Side-chain changes in a minibinder against a bacterial GIY-YIG domain-containing protein

The binder covers a mostly helical surface of its target, a bacterial GIY-YIG domain-containing protein, where charged and polar side chains lie among aromatic and aliphatic ones.

Target sequence: MTQDRKAAIAAYKERKATPGIYLIRCTASGEAWVGSAPDLATIQNRHWFSLRQGGHTQPSLQKAWARHGEATFRFEIVETFAEPDSAPASHSALRDRVRHWADQHGAKPI

Starting minibinder, 89 residues: MMTLKELAKSEEVKDLFSDIAFAVIIFVSKAIGEKPTDEEIIDLMNIALDQLAKETKNRKIPVTDEQLQKLVKIFFLEQLKEIFGKENQ

Computed backbone of the complex, before any changes:
């Protein structure tokens, strides 16, 4: 490994993950989608990567992306679980929290 | 007590392990500007393992150390394939 590559790997290890709930919004259609992530700082990259390839698993999101284009899409943080006890205690509780936020925004869960 | 197969099919495990594996790979790949080497992939897998050991404890997911290591390998390699694809396609 070169020195620059070692530094990049070390930098990732030093960062702190911020889990939470996010919203993806299409400004052209008004459509929105809500999901959760163990690290809010990187989940947009995952979605944008999949959407750019045409392989995103949420069909309505992929269709809107293809129709309206990347420039019409926004990523917004809705809730951050900054403390361990602020996070939902189970996967089902997390999914219920996502559904709650999706309903509040007239959005679909991812 | 869940088996490895049951854990690998769990939506909670799939979501958590895939999300963290993707995060490690993409963050480092973007910072380096190219695909990590096989040697670097081992380092990234160990970083993902450390993070997932903490997250499974925080979420009270009942995994043994052996199951944890195997699950990390499964999902990390899956995310590598998704991001960089198979050569022979």
């Amino acid at each position: 490994m070169t020195q620059d590559r070692k530094a990049a790997i070390a930098a990732y290890k030093e960062r702190k993950a911020t889990p939470g709930i996010y919203l993806i919004r299409c400004t052209a259609s008004g459509e929105a989608w809500v999901g959760s992530a163990p690290d809010l700082a990187t989940i947009q990259n995952r979605h944008w990567f999949s959407l750019r390839q045409g392989g995103h698993t949420q069909p309505s999101l992929q269709k809107a992306w293809a129709r309206h284009g990347e420039a019409t899409f926004r990523f917004e943080i809705v809730e951050t679980f900054a403390e361990p006890d602020s996070a939902p205690a189970s996967h089902s509780a997390l999914r219920d929290r996502v559904r709650h936020w999706a309903d509040q925004h007239g959005a679909k869960p991812i | 007590m869940m088996t490895l197969k049951e854990l690998a099919k769990s939506e909670e495990v799939k979501d958590l392990f895939s999300d963290i594996a993707f995060a490690v790979i993409i963050f480092v790949s973007k910072a380096i500007g190219e695909k990590p080497t096989d040697e670097e992939i081992i380092d990234l897998m160990n970083i993902a393992l450390d993070q997932l050991a903490k997250e499974t404890k925080n979420r009270k997911i009942p995994v043994t150390d052996e199951q944890l290591q195997k699950l990390v390998k499964i999902f990390f390699l899956e995310q590598l394939k998704e991001i960089f694809g198979k050569e022979n396609q």

Every structure and every effect on binding described here comes from a model's predictions, and none is measured. Each mutant is built on the running best, initially the starting design, and compared with it. Mutations always refer to the binder.

Q: What does Phe22Leu do in helix 2?

A: The mutant ranks worse. Phe22 lies against target Asn45, Arg46 and Phe49, whereas with leucine the binder cannot be placed reliably. This patch probably needs the broad aromatic ring.

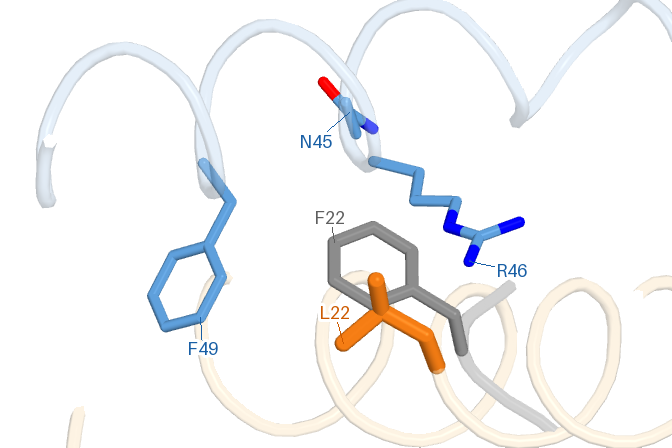
Phe22Leu beside target Asn45, Arg46 and Phe49, with the old side chain gray, the new one orange and target residues blue. The close-ups each come from a single predicted structure, whose polar contacts are dashed; the text follows the consensus of the predictions, so the two can differ.

Q: How does Ala23Ser, next along the helix, fare?

A: It ranks about the same. Serine keeps alanine's contact with target Thr42 and adds hydrogen bonds to target Tyr12 and Thr42. Losses elsewhere, including the bond from binder Lys30 to target Asn45, may offset these.

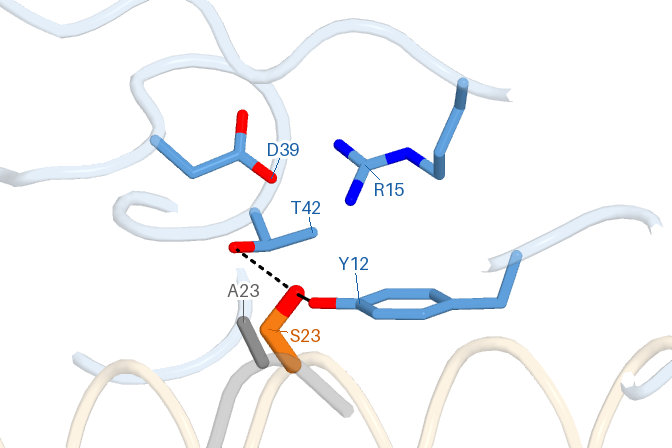
Ala23Ser with target Tyr12, Arg15, Asp39 and Thr42.

Q: What follows from Phe27Leu, also in helix 2?

A: It is predicted to be harmless, without a gain. Leucine meets target Tyr12 and Arg15 as the ring does, and adds Thr42, so aromaticity seems dispensable here.

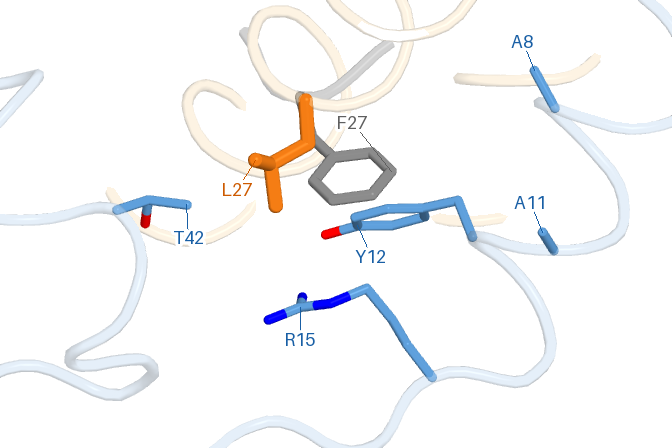
Phe27Leu near target Tyr12, Arg15 and Thr42.

Q: How does the loop mutation Lys35Tyr compare?

A: It underperforms in silico. Lys35 makes a backbone hydrogen bond to target Arg5, and the mutant's docking is uncertain. Tyrosine has the same backbone, so that contact does not explain the drop.

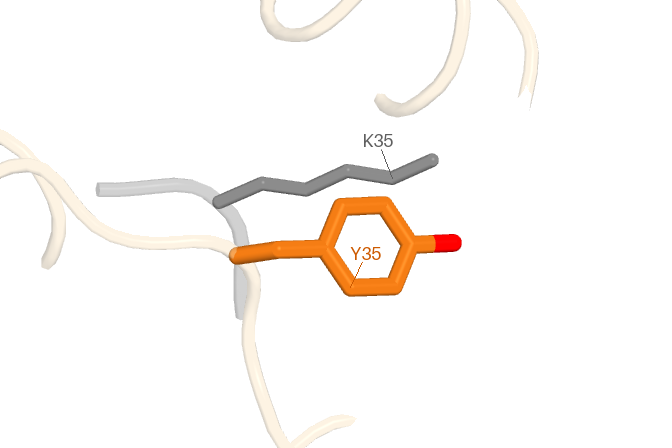
Lys35Tyr, with no target residue near enough to draw.

Q: What about Gln51Phe in helix 3?

A: The ranking hardly moves. Glutamine's hydrogen bond and packing with target Tyr12 give way to nonpolar contacts with target Ala17 and Pro38, apparently an even trade.

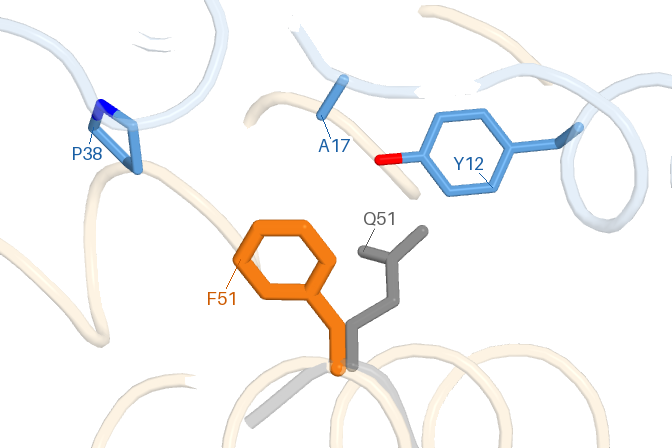
Gln51Phe with target Tyr12, Ala17 and Pro38.

Q: What do Glu12Lys, Ile32Glu and Leu44Pro do together?

A: The mutant ranks far lower. The original residues touch target His91, Arg5 and Ile9 respectively, and no dependable complex emerges after the change. Proline may disrupt helix 3, but the effects cannot be separated here.

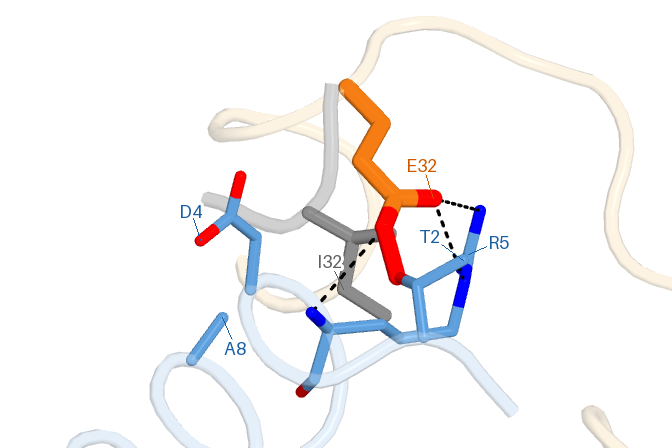
Ile32Glu near target Asp4, Arg5 and Ala8.

Q: Where does Phe27Asn rank?

A: It is roughly level with the running best. Asparagine keeps contact with target Tyr12, trades Arg15 for Thr42 and hydrogen-bonds to Asn45, while binder Gln51 loses hold of target Tyr12. The starting design stays.

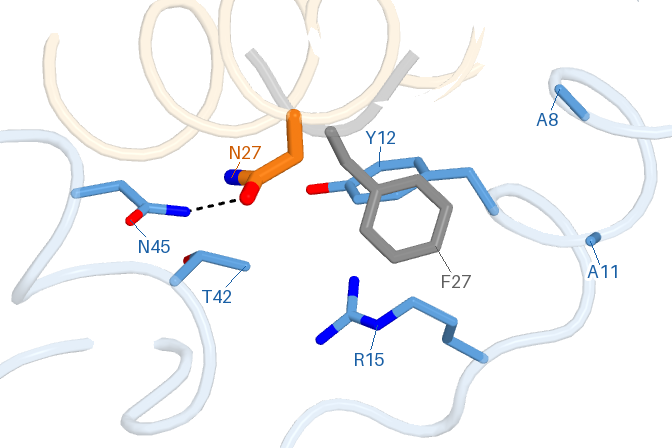
Phe27Asn among target Tyr12, Arg15, Thr42 and Asn45.

Q: And Phe27Glu?

A: It ranks far higher and becomes the running best. Like asparagine, glutamate rests against target Tyr12 and Thr42 and hydrogen-bonds to Asn45, so its charge and length may be what suits this arginine-bearing surface. Elsewhere, binder Gln79 gains a hydrogen bond to target Arg46, and binder Asp19 reaches target Ile43.

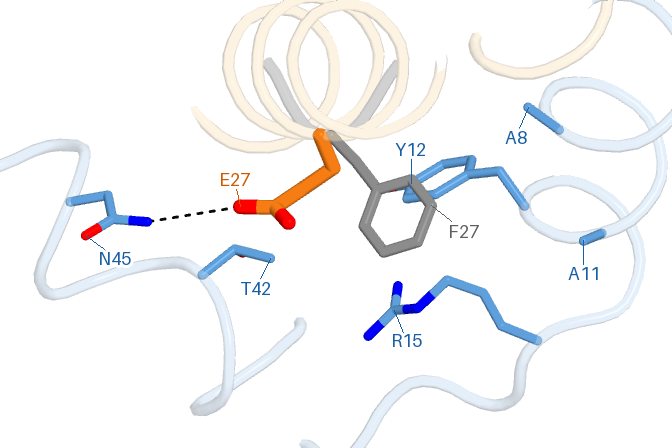
Phe27Glu among target Tyr12, Arg15, Thr42 and Asn45.

Q: With Glu27 in place, what comes of Ile20Leu, Ala23Val and Glu34His?

A: Binding is predicted to be much weaker. Ile20 touches target Pro38, Ala23 touches target Thr42, and Glu34 forms a salt bridge with target Arg5. The mutant has no trustworthy placement. Valine may crowd the space alanine fills, though any of the mutations could be responsible.

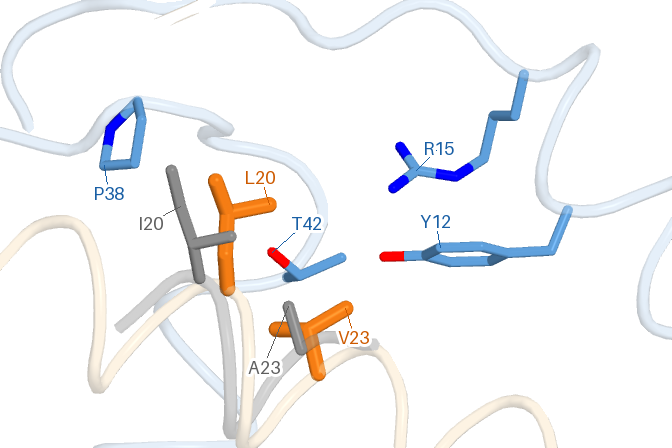
Ala23Val and Ile20Leu with target Tyr12, Arg15, Pro38 and Thr42.

Q: How does Glu27Asp fare?

A: It ranks far worse. The shorter acid retains target Tyr12 and Thr42 and gains a salt bridge with Arg15, but loses the Asn45 hydrogen bond and sits near target Asp39. In this arrangement, charge repulsion and the lost bond probably outweigh the new pairing.

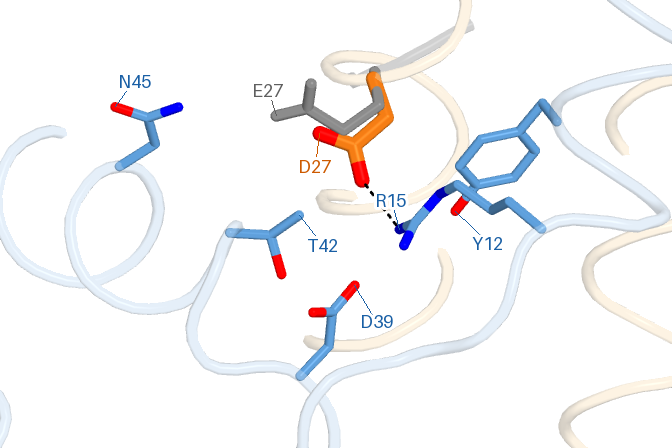
Glu27Asp with target Arg15, Asp39, Thr42 and Asn45.

Q: What does Ile32Glu do alone in helix 2?

A: It is predicted to be very harmful. Isoleucine leans on target Arg5, and with glutamate the binder's position becomes uncertain. An acid might seem a natural partner for arginine, but this spot appears to need nonpolar packing.

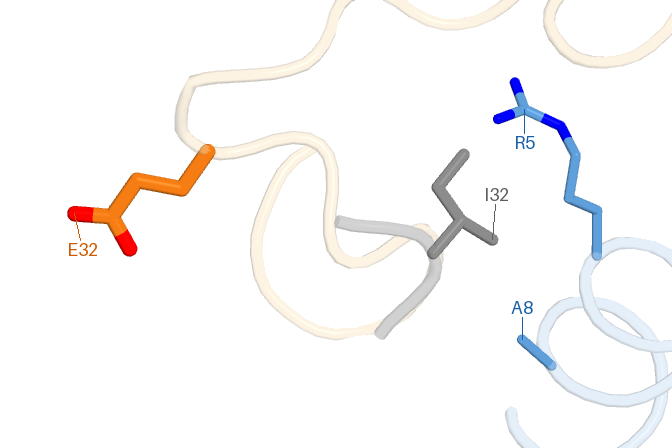
Ile32Glu laid onto the earlier design's pose, beside target Arg5 and Ala8.

Q: How do Asp19Trp, Ile20Glu and Asn58Arg perform together?

A: They underperform badly in silico. Tryptophan still covers target Pro38, Ile43 and Arg46 but lacks aspartate's salt bridge to Arg46. Glu20 gives up isoleucine's packing against target Pro38, and binder position 58 only grazes the target either way. Either loss could matter.

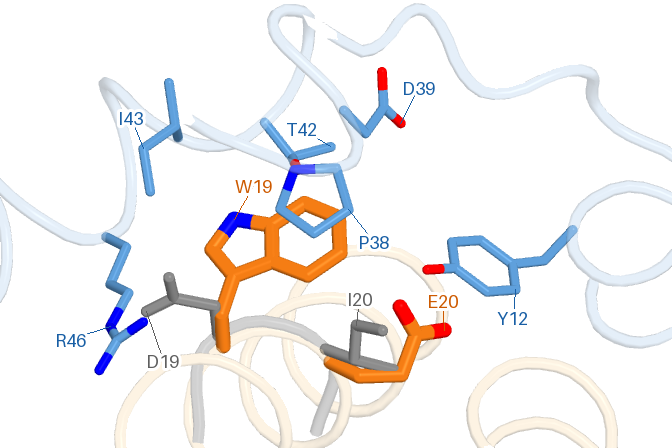
Asp19Trp and Ile20Glu with target Tyr12, Pro38, Ile43 and Arg46.

Q: What is the effect of Glu34Gly in the loop?

A: The rank is essentially unchanged, and the mutation is not kept. Glycine loses the packing and salt bridge with target Arg5, perhaps tolerably because binder Glu40 also pairs with that arginine.

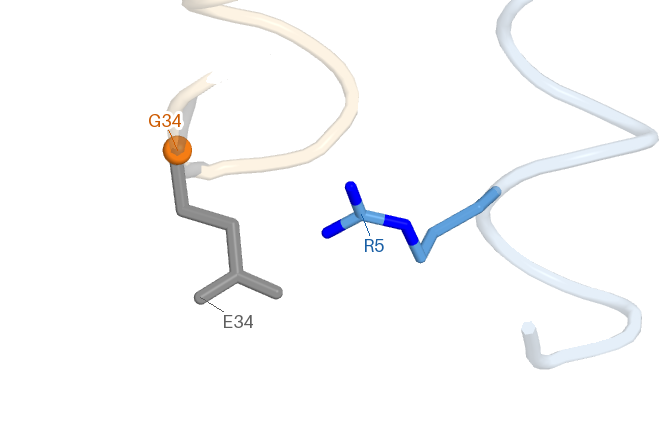
Glu34Gly beside target Arg5.

Q: What about Glu55Phe in helix 3?

A: This mutant is predicted to bind more tightly and is carried forward. Glutamate has no lasting target contact, whereas phenylalanine reaches target Ala17, Pro38 and Pro84. Covering these nonpolar side chains plausibly supplies the gain.

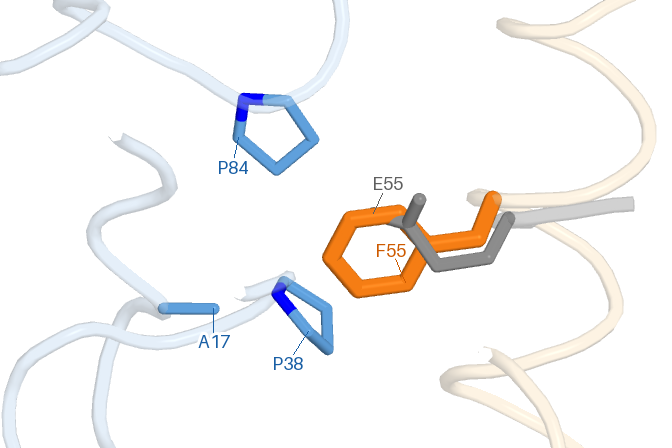
Glu55Phe with target Ala17, Pro38 and Pro84.

Q: Where does a mutant with Ile20Met, Glu40Gly and Phe55Leu land?

A: It ranks far lower, with no reliable docked arrangement. The mutations alter both Ile20 and Phe55 over target Pro38 and remove the side chain that pairs with target Arg5 and touches Ile9. Glycine may also loosen helix 3, but no single cause is isolated.

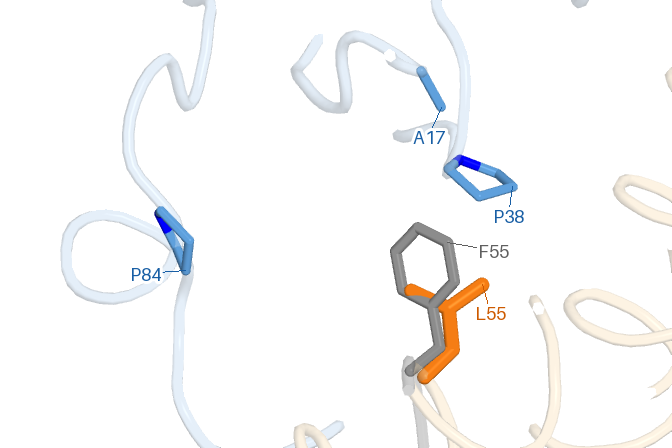
Phe55Leu with target Ala17, Pro38 and Pro84.

Q: What do Asp15Glu, Ile26Tyr and Glu27Asp do together in helix 2?

A: The mutant ranks better and becomes the running best. Ile26 has no steady partner, while Tyr26 lies against target Asn45 and Phe49. Asp27 loses glutamate's contact with target Tyr12 but keeps Thr42 and, this time, the Asn45 hydrogen bond. Binder position 15 merely brushes the target before and after. Since Glu27Asp alone ranks far worse in an earlier background, its surroundings seem to matter, though tyrosine cannot be given sole credit.

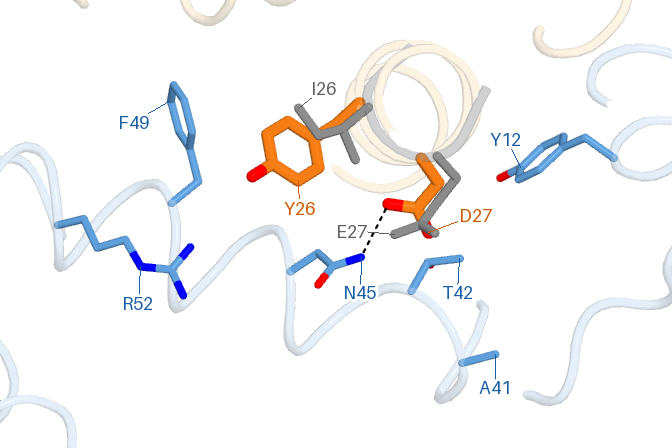
Glu27Asp and Ile26Tyr with target Tyr12, Thr42, Asn45 and Phe49.

Q: How does Glu82Pro in helix 4 compare?

A: Much weaker binding is predicted. Glu82 only skims target Phe49 and proline makes no lasting contact, so the interface explains little. Proline, lacking a backbone amide hydrogen, may distort the helix.

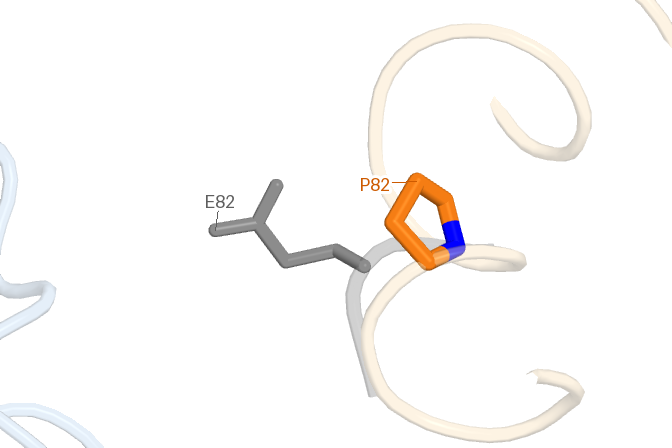
Glu82Pro with the old binder laid onto the new pose and no target residue near enough to draw.

Q: What results from Glu12Ser, Ile20Phe and Ile47Lys?

A: The combination ranks far worse. Binder positions 12 and 20 still touch target His91 and Pro38. Lys47 stays against target Lys13 and hydrogen-bonds to its backbone but loses isoleucine's contact with Tyr12, while binder Leu44 leaves target Ile9. Lost nonpolar packing may outweigh the polar gains, which include a salt bridge from binder Asp43 to target Lys13.

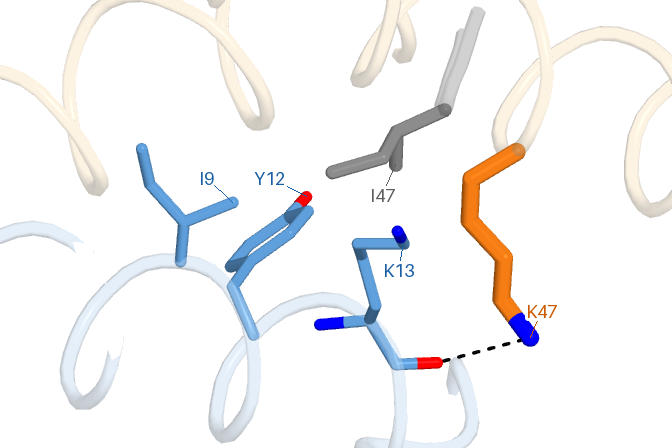
Ile47Lys with target Ile9, Tyr12 and Lys13.

Q: What does Phe22Leu do in the present running best?

A: It is predicted to be strongly harmful. Phe22 again spans target Asn45, Arg46 and Phe49, and leucine again leaves the docking unresolved. Binder Tyr26 apparently cannot stand in for that ring.

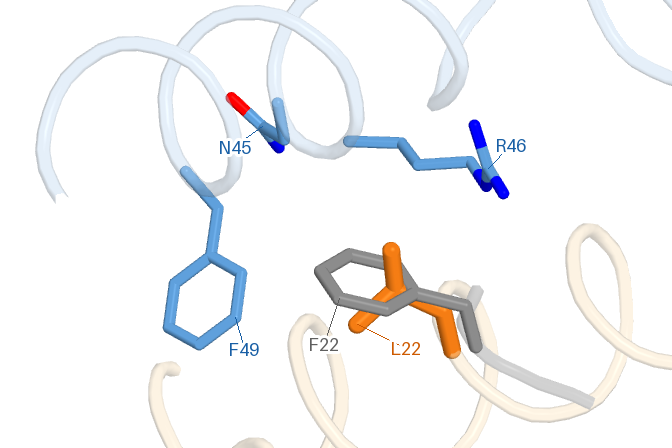
Phe22Leu beside target Asn45, Arg46 and Phe49.

The overall best design carries Asp15Glu, Ile26Tyr, Phe27Asp and Glu55Phe relative to the start. It ranks far higher than the starting design, and its interface is predicted with confidence.

Final sequence: MMTLKELAKSEEVKELFSDIAFAVIYDVSKAIGEKPTDEEIIDLMNIALDQLAKFTKNRKIPVTDEQLQKLVKIFFLEQLKEIFGKENQ

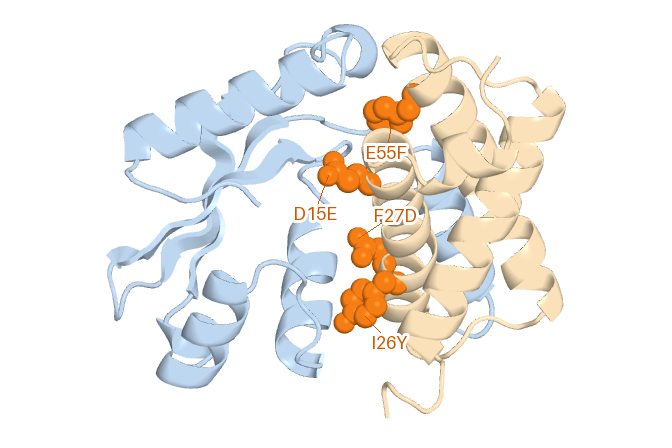
The final complex, with the target pale blue, the binder pale orange and side chains that differ from the start as orange spheres.

Against this target, the predictions favor an interface carried by binder helices 2 and 3. They favor phenylalanine at 22 over target Asn45, Arg46 and Phe49, and phenylalanine at 55 over target Ala17 and Pro38. Position 27 does best with an acid that hydrogen-bonds to target Asn45: glutamate, or aspartate in the company of binder Tyr26 and Glu15. Nonpolar Ile32 is preferred to an acid beside target Arg5, and Lys35 to tyrosine in the loop.

The predictions also support keeping binder Asp19 and Glu40 paired with target Arg46 and Arg5, and nonpolar residues at 20, 44 and 47, although this evidence comes only from combined mutations. They disfavor leucine at 22, an acid that settles beside target Asp39, and proline within the binder's helices.